A binder for this site on a Campylobacter nucleoside phosphorylase has to cover a helical surface where leucines lie right beside acidic side chains, with the strand near the target's N-terminus also within reach. The chemical problem is to bury the greasy groups without stranding the charged ones away from water or a partner.

The target sequence: MAHVHGKNCGVLEDIPENRFLIPVSALRDEGTSYHYLPPSREVEISKAGINAIESALSQKNIPYWEVKTWTTDGFYRETVEMVQYRKEEGCQVVEMECSALAACAKFRKVTWAMLLFSADTLADPHKYQEREWGKTSISIALELALDAVLSVVEE

The starting design, a 93-residue helical minibinder: SGRLERLFNDLIDIARNAPDEEFEDQLDRSAPRILDAAESVPGGEELQRLFRNLVSALKALLFQFQNDPELRQMARQAFAKVLRKLLRQAQAQ

Predicted starting complex, target first:
């Protein structure tokens, strides 16, 4: 199942705003994923899930970027040093869910991937009326998430 | 085949037009009828699988957006569009 993440992801690199981002790996800086998978630095996202989302985006000629995300539950520890460290490890974005959800999906043997967007599209509902792209991006992302379900090949 | 198309079109209308507080009950009433109609068409097992997955994905989104009627409506509109695609795929068999 493709999952749409409705919150802003933080961008650690120069990635244009209002872009669709597809995590291909997630750095495990949270505790939840360790309940489901053995220790490792990262969790890889399902290739089948990634391909389903990318196929849906490509059919609509919507540009996207593959990224490595930093999944963290420690907002209070986001120091300049920590951010620089994660950038040096190849992380381009930061959010709070990807590695935990991917680990749970692997444990349950469910095909899963994530579609993120770098945007202030969800930052303030008042701003949605002033930014037509923001509303359009959310609508397109929801359609893509549901459409990707039709393309998932189960084992 | 005519029954399946009518049931899909009815659910598309429900997704677009039903009041937010009534939608999930109407979805739960519609879904078994669609699954039943799909059982007797060529490729019906795959159609049933895809439809169940689509309904499950929508319900997850509606739960995630339980405090945001505008996002719930957007998810329902997206569901209607994808239902139309699924119907067209089934008819192309």
């Amino acid at each position: 199942m493709a999952h749409v993440h409705g919150k802003n992801c933080g961008v650690l690199e120069d990635i244009p705003e209002n872009r669709f981002l597809i995590p291909v790996s997630a750095l495990r800086d949270e505790g939840t994923s360790y309940h489901y998978l053995p220790p490792s630095r990262e969790v890889e996202i399902s290739k089948a899930g990634i391909n389903a989302i990318e196929s849906a985006l490509s059919q609509k000629n919507i540009p996207y970027w593959e990224v490595k995300t930093w999944t963290t539950d420690g907002f209070y520890r986001e120091t300049v040093e920590m951010v620089q460290y994660r950038k040096e490890e190849g992380c381009q974005v930061v959010e709070m869910e990807c590695s935990a959800l991917a680990a749970c999906a692997k444990f349950r043997k469910v095909t899963w991937a994530m579609l993120l967007f770098s945007a202030d599209t969800l930052a303030d509902p008042h701003k949605y009326q002033e930014r037509e792209w923001g509303k359009t991006s959310i609508s397109i992302a929801l359609e893509l998430a549901l459409d990707a379900v039709l393309s998932v090949v189960e084992e | 085949s005519g029954r399946l198309e009518r049931l899909f079109n009815d659910l598309i209308d429900i997704a677009r037009n039903a009041p937010d507080e009534e939608f999930e009950d109407q979805l739960d009433r519609s879904a078994p009828r669609i699954l039943d109609a799909a059982e007797s068409v060529p490729g019906g097992e795959e159609l049933q699988r895809l439809f169940r997955n689509l309904v499950s994905a929508l319900k997850a989104l509606l739960f995630q957006f339980q405090n945001d009627p505008e996002l719930r409506q957007m998810a329902r509109q997206a569901f209607a569009k994808v239902l139309r695609k699924l119907l067209r795929q089934a008819q192309a068999q």

All structures and effects on binding described here come from a computer model, not from experiment. Each variant is compared with the parent, the best design up to that point. Replacements are always in the binder, whose helices 3 and 4 face the target.

## Variant 1: positions 61, 75, 82 and 85

Leu61Lys, Ala75Glu, Val82Ile and Lys85Leu are made together. Leu61 rests on target Leu142 and Leu146, which Ala75 only grazes. Val82 meets target Leu146, Asp147 and Leu150, and Lys85 forms a salt bridge with Asp147.

The calculation strongly disfavors this variant and finds no reliable bound arrangement. Placing two charges beside leucines while removing a salt bridge is a plausible cause, though the four effects cannot be separated.

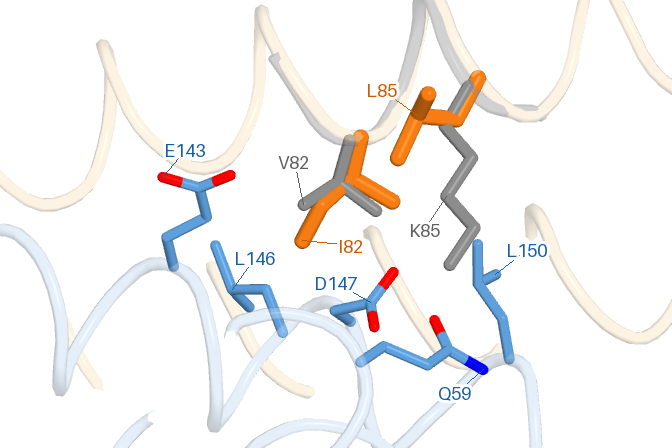
Lys85Leu and Val82Ile laid onto the parent's pose near target Leu146, Asp147 and Leu150, with old side chains gray, new ones orange and target residues blue. In every panel, a dashed line is a polar contact in that particular model; a bond that most other predictions lack is treated as absent in the text.

## Variant 2: positions 21, 64 and 81

The replacements are Glu21Gly, Gln64Lys and Lys81Pro. Glu21 has no lasting target contact, Gln64 brushes target Gly6, and Lys81 pairs with target Glu143.

This combination is favored and becomes the parent. Lys64 lies against target His5 and hydrogen-bonds to the Gly6 backbone, while binder Lys85 now reaches target Leu150. Pro81 still touches Glu143, so the lost salt bridge appears dispensable. Better contact with the strand may contribute, but no replacement is tested alone.

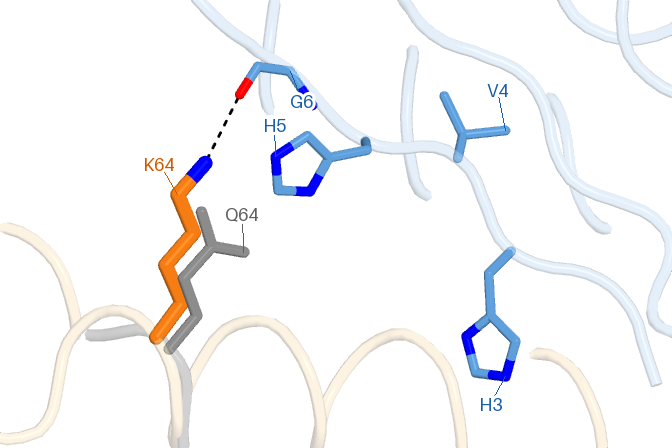
Gln64Lys beside target His3, Val4, His5 and Gly6.

## Variant 3: positions 13, 50, 64 and 83

Asp13Ser and Leu83Ala alter residues with no steady target contact. Leu50Lys changes a neighbor of target Leu150, and Lys64Gln restores the original residue beside target His5 and Gly6.

The calculation is essentially indifferent, and the parent stays. Lys50 still contacts Leu150, presumably through its methylene chain. Gln64 hydrogen-bonds to His5, and binder Asn53 picks up target Val149. Position 64 seems not to need a positive charge.

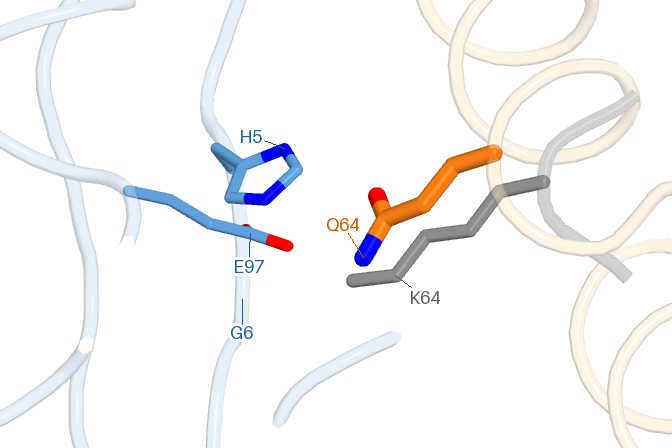
Lys64Gln with target His5, Gly6 and Glu97.

## Variant 4: positions 58 and 81

Leu58Val shortens a residue that only skims target Leu146, and Pro81Ser replaces one resting against target Glu143.

The pair is strongly disfavored, with no dependable pose. The modest contacts involved do not explain so large an effect. Leu58 may support the binder's own fold, which a β-branched residue, less suited to helices, could disturb.

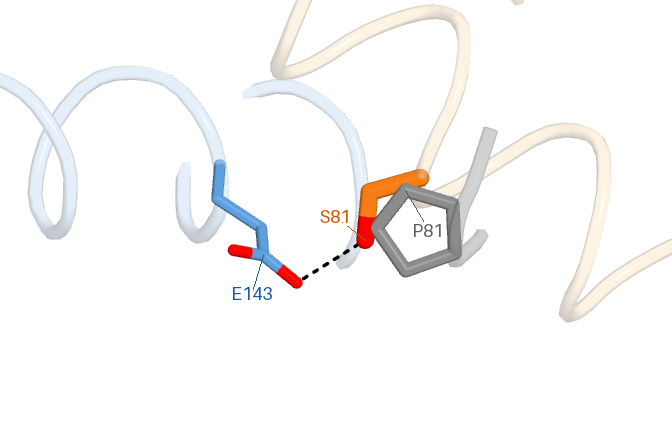
Pro81Ser next to target Glu143.

## Variant 5: positions 58, 60, 75 and 82

This variant combines Leu58Ile, Ala60Val, Ala75Ser and Val82Asp. The first three old residues lightly touch target Leu146, His3 and the Leu142/Leu146 pair, respectively. Val82 sits among target Leu146, Asp147 and Leu150.

It is heavily disfavored by the calculation, which cannot place it with confidence. Asp82 is a natural suspect, since it would put a carboxylate between two leucines and beside another acid. Position 58 also turns β-branched again, so the blame may be shared.

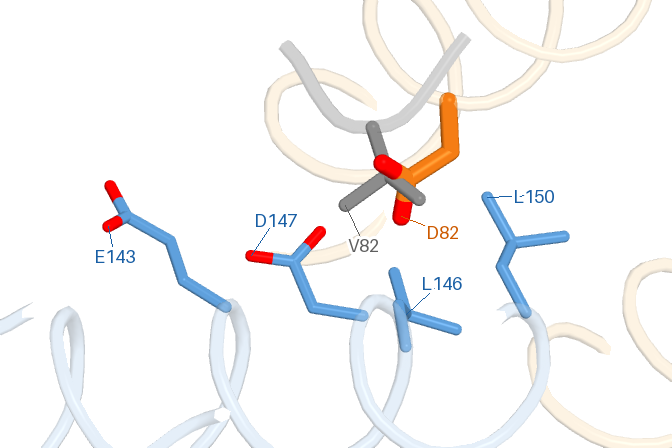
Val82Asp among target Glu143, Leu146, Asp147 and Leu150.

## Variant 6: positions 49 and 74

Arg49Gly and Met74Gly remove two long side chains. Arg49 hydrogen-bonds to the backbone of target Val152, and Met74 leans on target Ile138.

The calculation disfavors the result. Gly49 has no steady contact, Gly74 merely grazes target Leu142, and binder Lys64 loses its bond to target Gly6. Both the missing contacts and glycine's tendency to loosen helices could contribute.

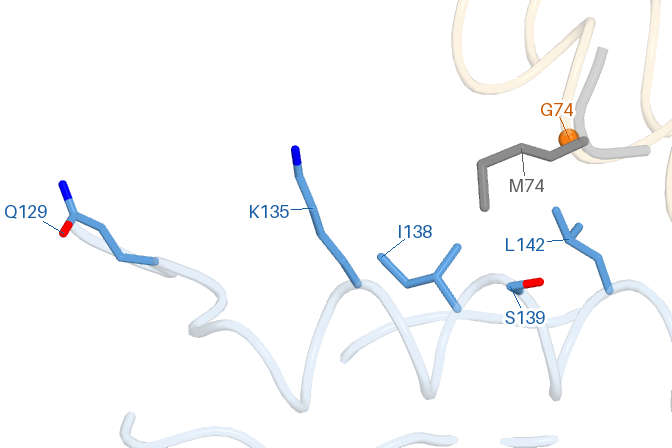
Met74Gly near target Lys135, Ile138 and Leu142.

## Variant 7: positions 50, 64, 65 and 71

Leu50Lys and Lys64Gln return, now with Phe65Tyr and Leu71Lys. In the parent, Leu50 touches target Leu150, Lys64 meets His5 and Gly6, Phe65 lies on Leu142, and Leu71 contacts Pro125.

The set is favored, and all four are carried forward. Lys50, Gln64 and Tyr65 keep the contacts with Leu150, His5 and Leu142, while Lys71 lightly touches target Ile138 and Leu142. The first two replacements belonged to a neutral variant earlier, which hints at position 65 or 71, but the contacts offer no clear explanation.

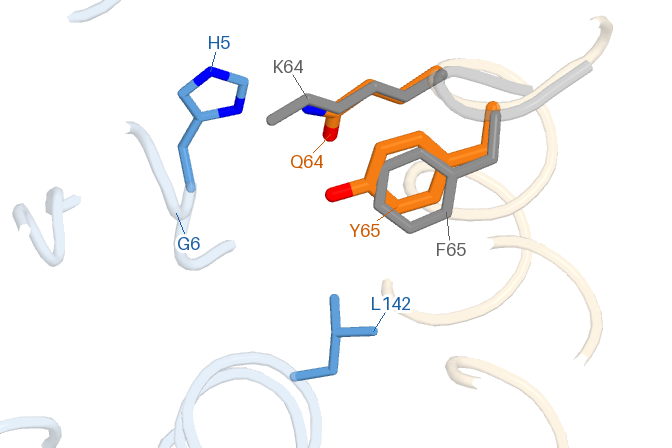
Lys64Gln and Phe65Tyr with target His5, Gly6 and Leu142.

## Variant 8: positions 61 and 78

Leu61Gln makes a neighbor of target Leu142 and Leu146 polar. Ala78Leu enlarges a residue facing target Leu142 and Glu143.

The variant is neither favored nor disfavored, so the parent is retained. Gln61 keeps both leucine contacts and hydrogen-bonds to the Leu142 backbone, and Leu78 extends to target Ser139. Binder Asn53 and Ala57 gain target Ala2 and Val149, respectively, while Pro81 leaves Glu143. Additional contacts evidently need not improve predicted binding.

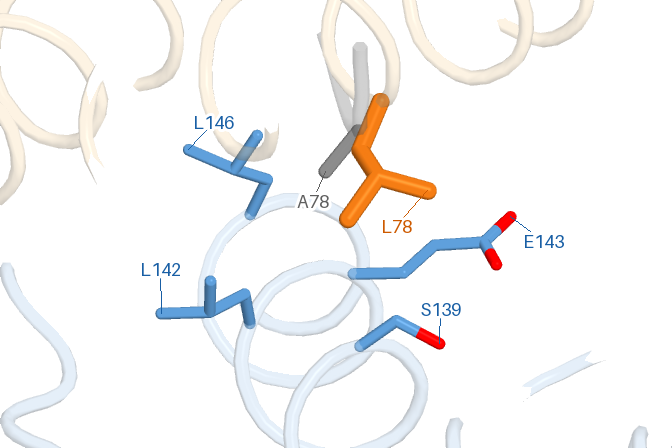
Ala78Leu facing target Ser139, Leu142, Glu143 and Leu146.

## Variant 9: positions 75 and 78

Ala75Phe and Ala78Val add bulk to helix 4. Ala75 is just within reach of target Leu142 and Leu146, and Ala78 sits against Leu142 and Glu143.

Here the calculation is strongly unfavorable and yields no trustworthy complex. Leucine was tolerated at 78, so size alone at that position is an unlikely cause. The ring at 75 may not fit, or valine's branching may suit the helix poorly.

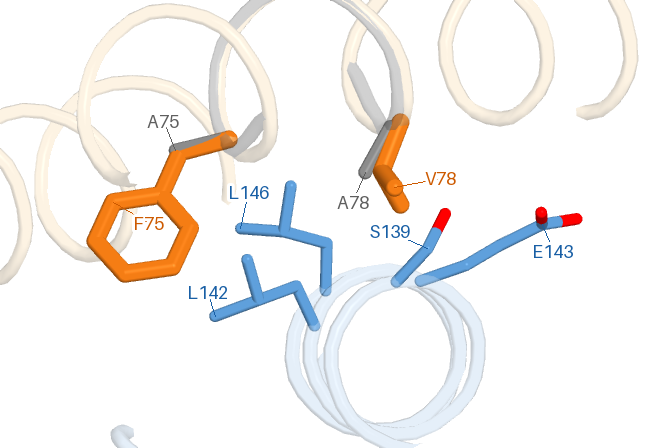
Ala78Val and Ala75Phe laid onto the parent's pose beside target Ser139, Leu142, Glu143 and Leu146.

## Variant 10: positions 53, 56, 78 and 85

The replacements are Asn53Ser, Ser56Pro, Ala78Tyr and Lys85Glu. Asn53 touches target Val149, Ser56 touches Met1, and Ala78 faces Leu142 and Glu143. Lys85 bridges to target Asp147, hydrogen-bonds to Gln59 and contacts Leu150.

The variant is sharply disfavored, and its placement is uncertain. Glu85 would turn attraction to Asp147 into repulsion, Tyr78 could crowd the interface, and Pro56 could distort helix 3, although proline was accepted at 81.

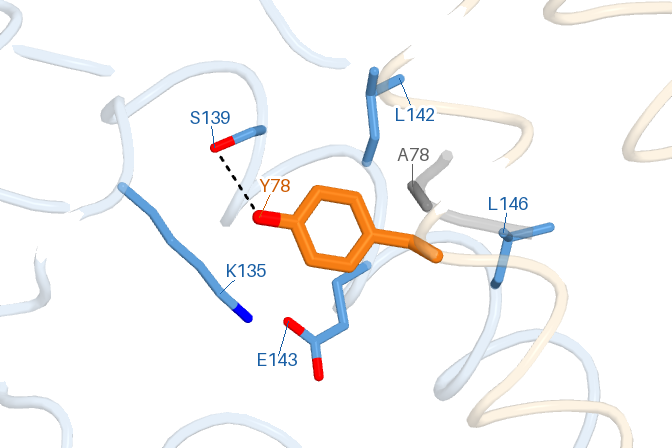
Ala78Tyr near target Ser139, Leu142 and Glu143.

## Variant 11: positions 60 and 71

Ala60Lys and Lys71Met alter two light contacts, the first with target His3 and the second with target Ile138 and Leu142.

This pair is disfavored by the calculation. Lys60 now presses on His3 and Met71 on Ile138, but binder Ser56 loses target Met1 and Tyr65 loses Leu142. The closer local contacts may shift the binder away from others that matter more.

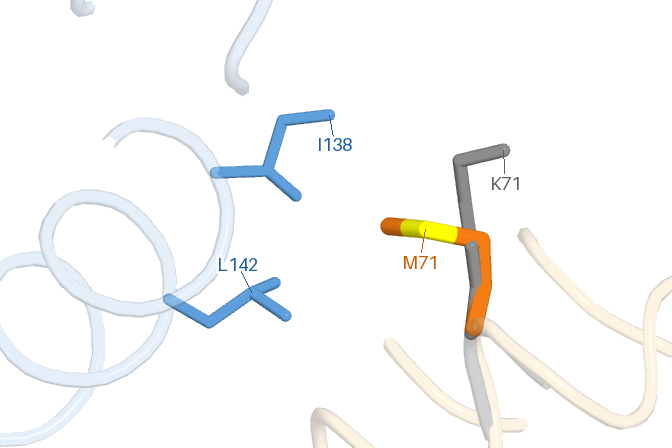
Lys71Met beside target Ile138 and Leu142.

## Variant 12: positions 56 and 61

Ser56Tyr enlarges a residue that touches target Met1, while Leu61Ala trims one lying on target Leu142 and Leu146.

The calculation strongly favors this variant, making it the new parent. Tyr56 spreads across target Met1, Ala2, His3 and Val110, whereas Ala61 only brushes Leu142. Binder Asn53 gains a hydrogen bond to the Ala2 backbone and Ala75 settles onto Leu142, although Met74 loses target Ile138. The ring probably supplies a broad surface for the target's N-terminus, and the smaller residue at 61 may let the binder reseat. Their shares of the gain are unknown.

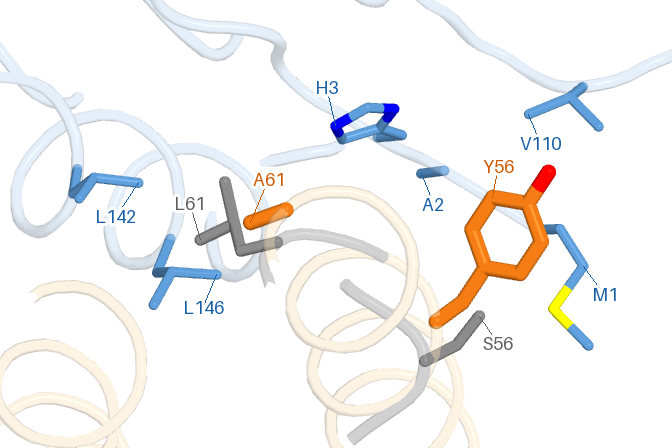
Ser56Tyr and Leu61Ala with target Met1, Ala2, His3, Val110, Leu142 and Leu146.

## Variant 13: positions 50 and 53

Lys50His changes a contact with target Leu150. Asn53Asp changes a residue that touches target Met1 and Ala2 and hydrogen-bonds to the Ala2 backbone.

Together they are disfavored. His50 keeps Leu150, but Asp53 retains only Met1. Binder Arg49 also loses its bond to target Val152, and Ala60 loses His3. Aspartate lacks asparagine's amide hydrogen-bond donor, which could account for the broken link to Ala2.

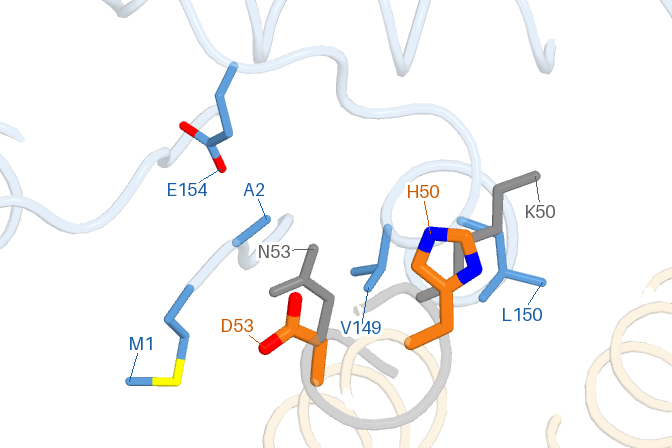
Asn53Asp and Lys50His near target Met1, Ala2, Val149 and Leu150.

## Variant 14: positions 60 and 83

Ala60Gly removes a methyl group resting on target His3, and Leu83Ala shortens a residue with no steady target contact.

Favored by the calculation, this variant takes over as parent. Gly60 scarcely touches His3, and binder Ala57 gains target Val149. Lys85 packs less closely against target Asp147 but keeps the salt bridge. Less bulk at 60 may ease the fit against the strand, consistent with valine and lysine there appearing in disfavored variants. Leu83Ala may also contribute.

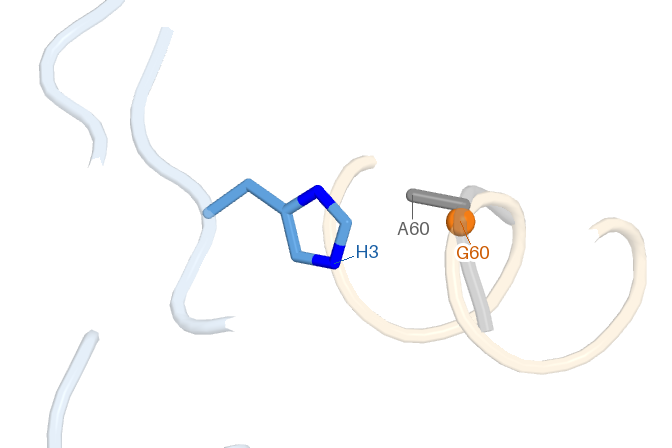
Ala60Gly opposite target His3.

## Variant 15: positions 49, 53 and 64

Arg49Tyr, Asn53Val and Gln64Trp replace three polar residues. They hydrogen-bond to the target backbone at Val152, Ala2 and Gly6, respectively, and also touch Glu154, Val149 and His5.

The calculation strongly disfavors the trio, producing no convincing pose. Valine cannot make a side-chain hydrogen bond, and the rigid rings probably cannot reproduce the old geometry, so target backbone groups may be left without partners.

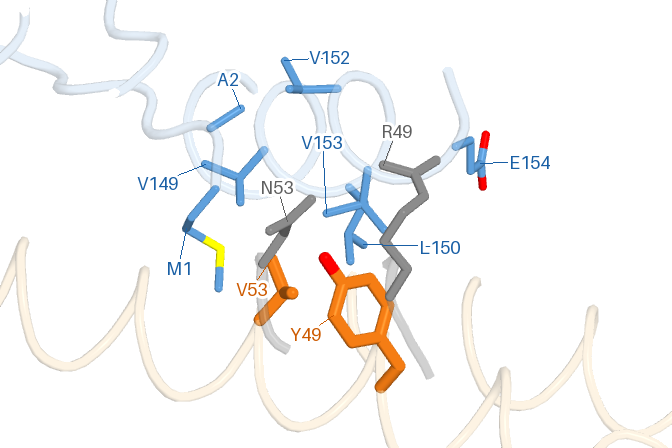
Asn53Val and Arg49Tyr near target Ala2, Val149, Val152 and Glu154.

## Variant 16: positions 70 and 86

Glu70Leu replaces the salt-bridge partner of target Lys135, and Leu86Phe enlarges a residue against target Leu150.

The variant is disfavored, leaving the parent in place. Leu70 has no lasting contact, while Phe86 stays on Leu150. Binder Leu58 and Lys85 pack more closely with target Leu146 and Asp147, but Ala57 loses His3 and Tyr65 loses Leu142. The missing charge pair is a likely cost, perhaps compounded by a shift around the larger ring.

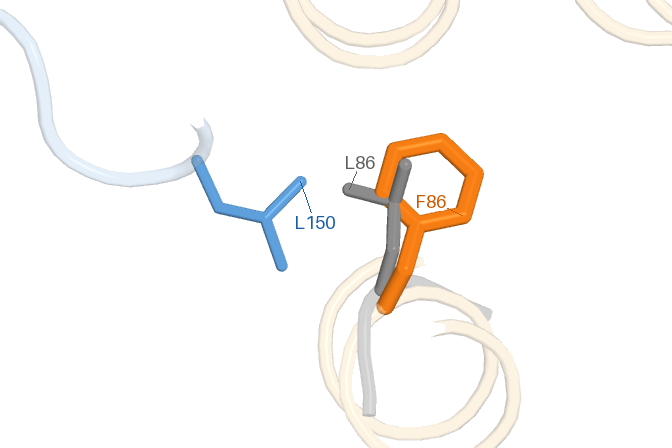
Leu86Phe against target Leu150.

## What the target wants from a binder

The best design is variant 14, which the calculation strongly favors over the start and models with a confident interface. It carries Glu21Gly, Leu50Lys, Ser56Tyr, Ala60Gly, Leu61Ala, Phe65Tyr, Leu71Lys, Lys81Pro and Leu83Ala.

Its sequence: SGRLERLFNDLIDIARNAPDGEFEDQLDRSAPRILDAAESVPGGEELQRKFRNLVYALKGALFQYQNDPEKRQMARQAFAPVARKLLRQAQAQ

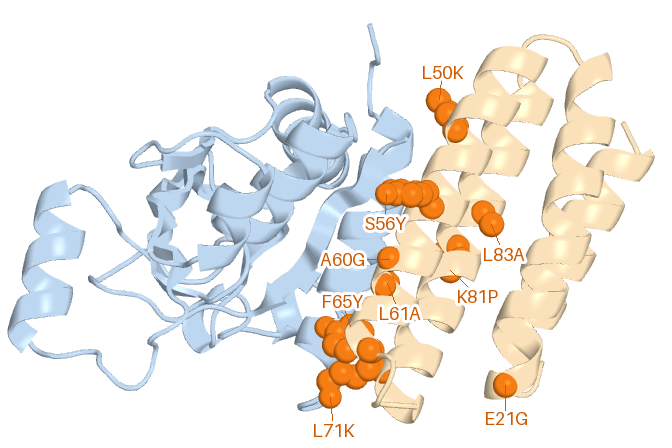
The whole final complex, with the target pale blue, the binder pale orange and side chains that differ from the start as orange spheres.

The predictions favor largely nonpolar cover for target Ile138, Leu142, Leu146 and Leu150, supplied by binder Leu54, Tyr65, Met74, Ala75, Ala78, Val82 and Leu86. Lysine can serve alongside them at 50 and 71. At the target's N-terminus, they favor an aromatic ring at binder position 56, together with small residues at 60 and 61.

They also favor keeping polar partners in place: binder Arg49, Asn53 and Gln64 for the target backbone, Glu70 for target Lys135, and Lys85 for target Asp147. Most changes were judged in groups, so these preferences are inferences. On that evidence, the things to avoid in the binder are acids at 53, 82 or 85, β-branched residues at 58, large rings at 75 or 78, added bulk at 60, and hydrophobic replacements for its hydrogen-bonding and salt-bridging residues.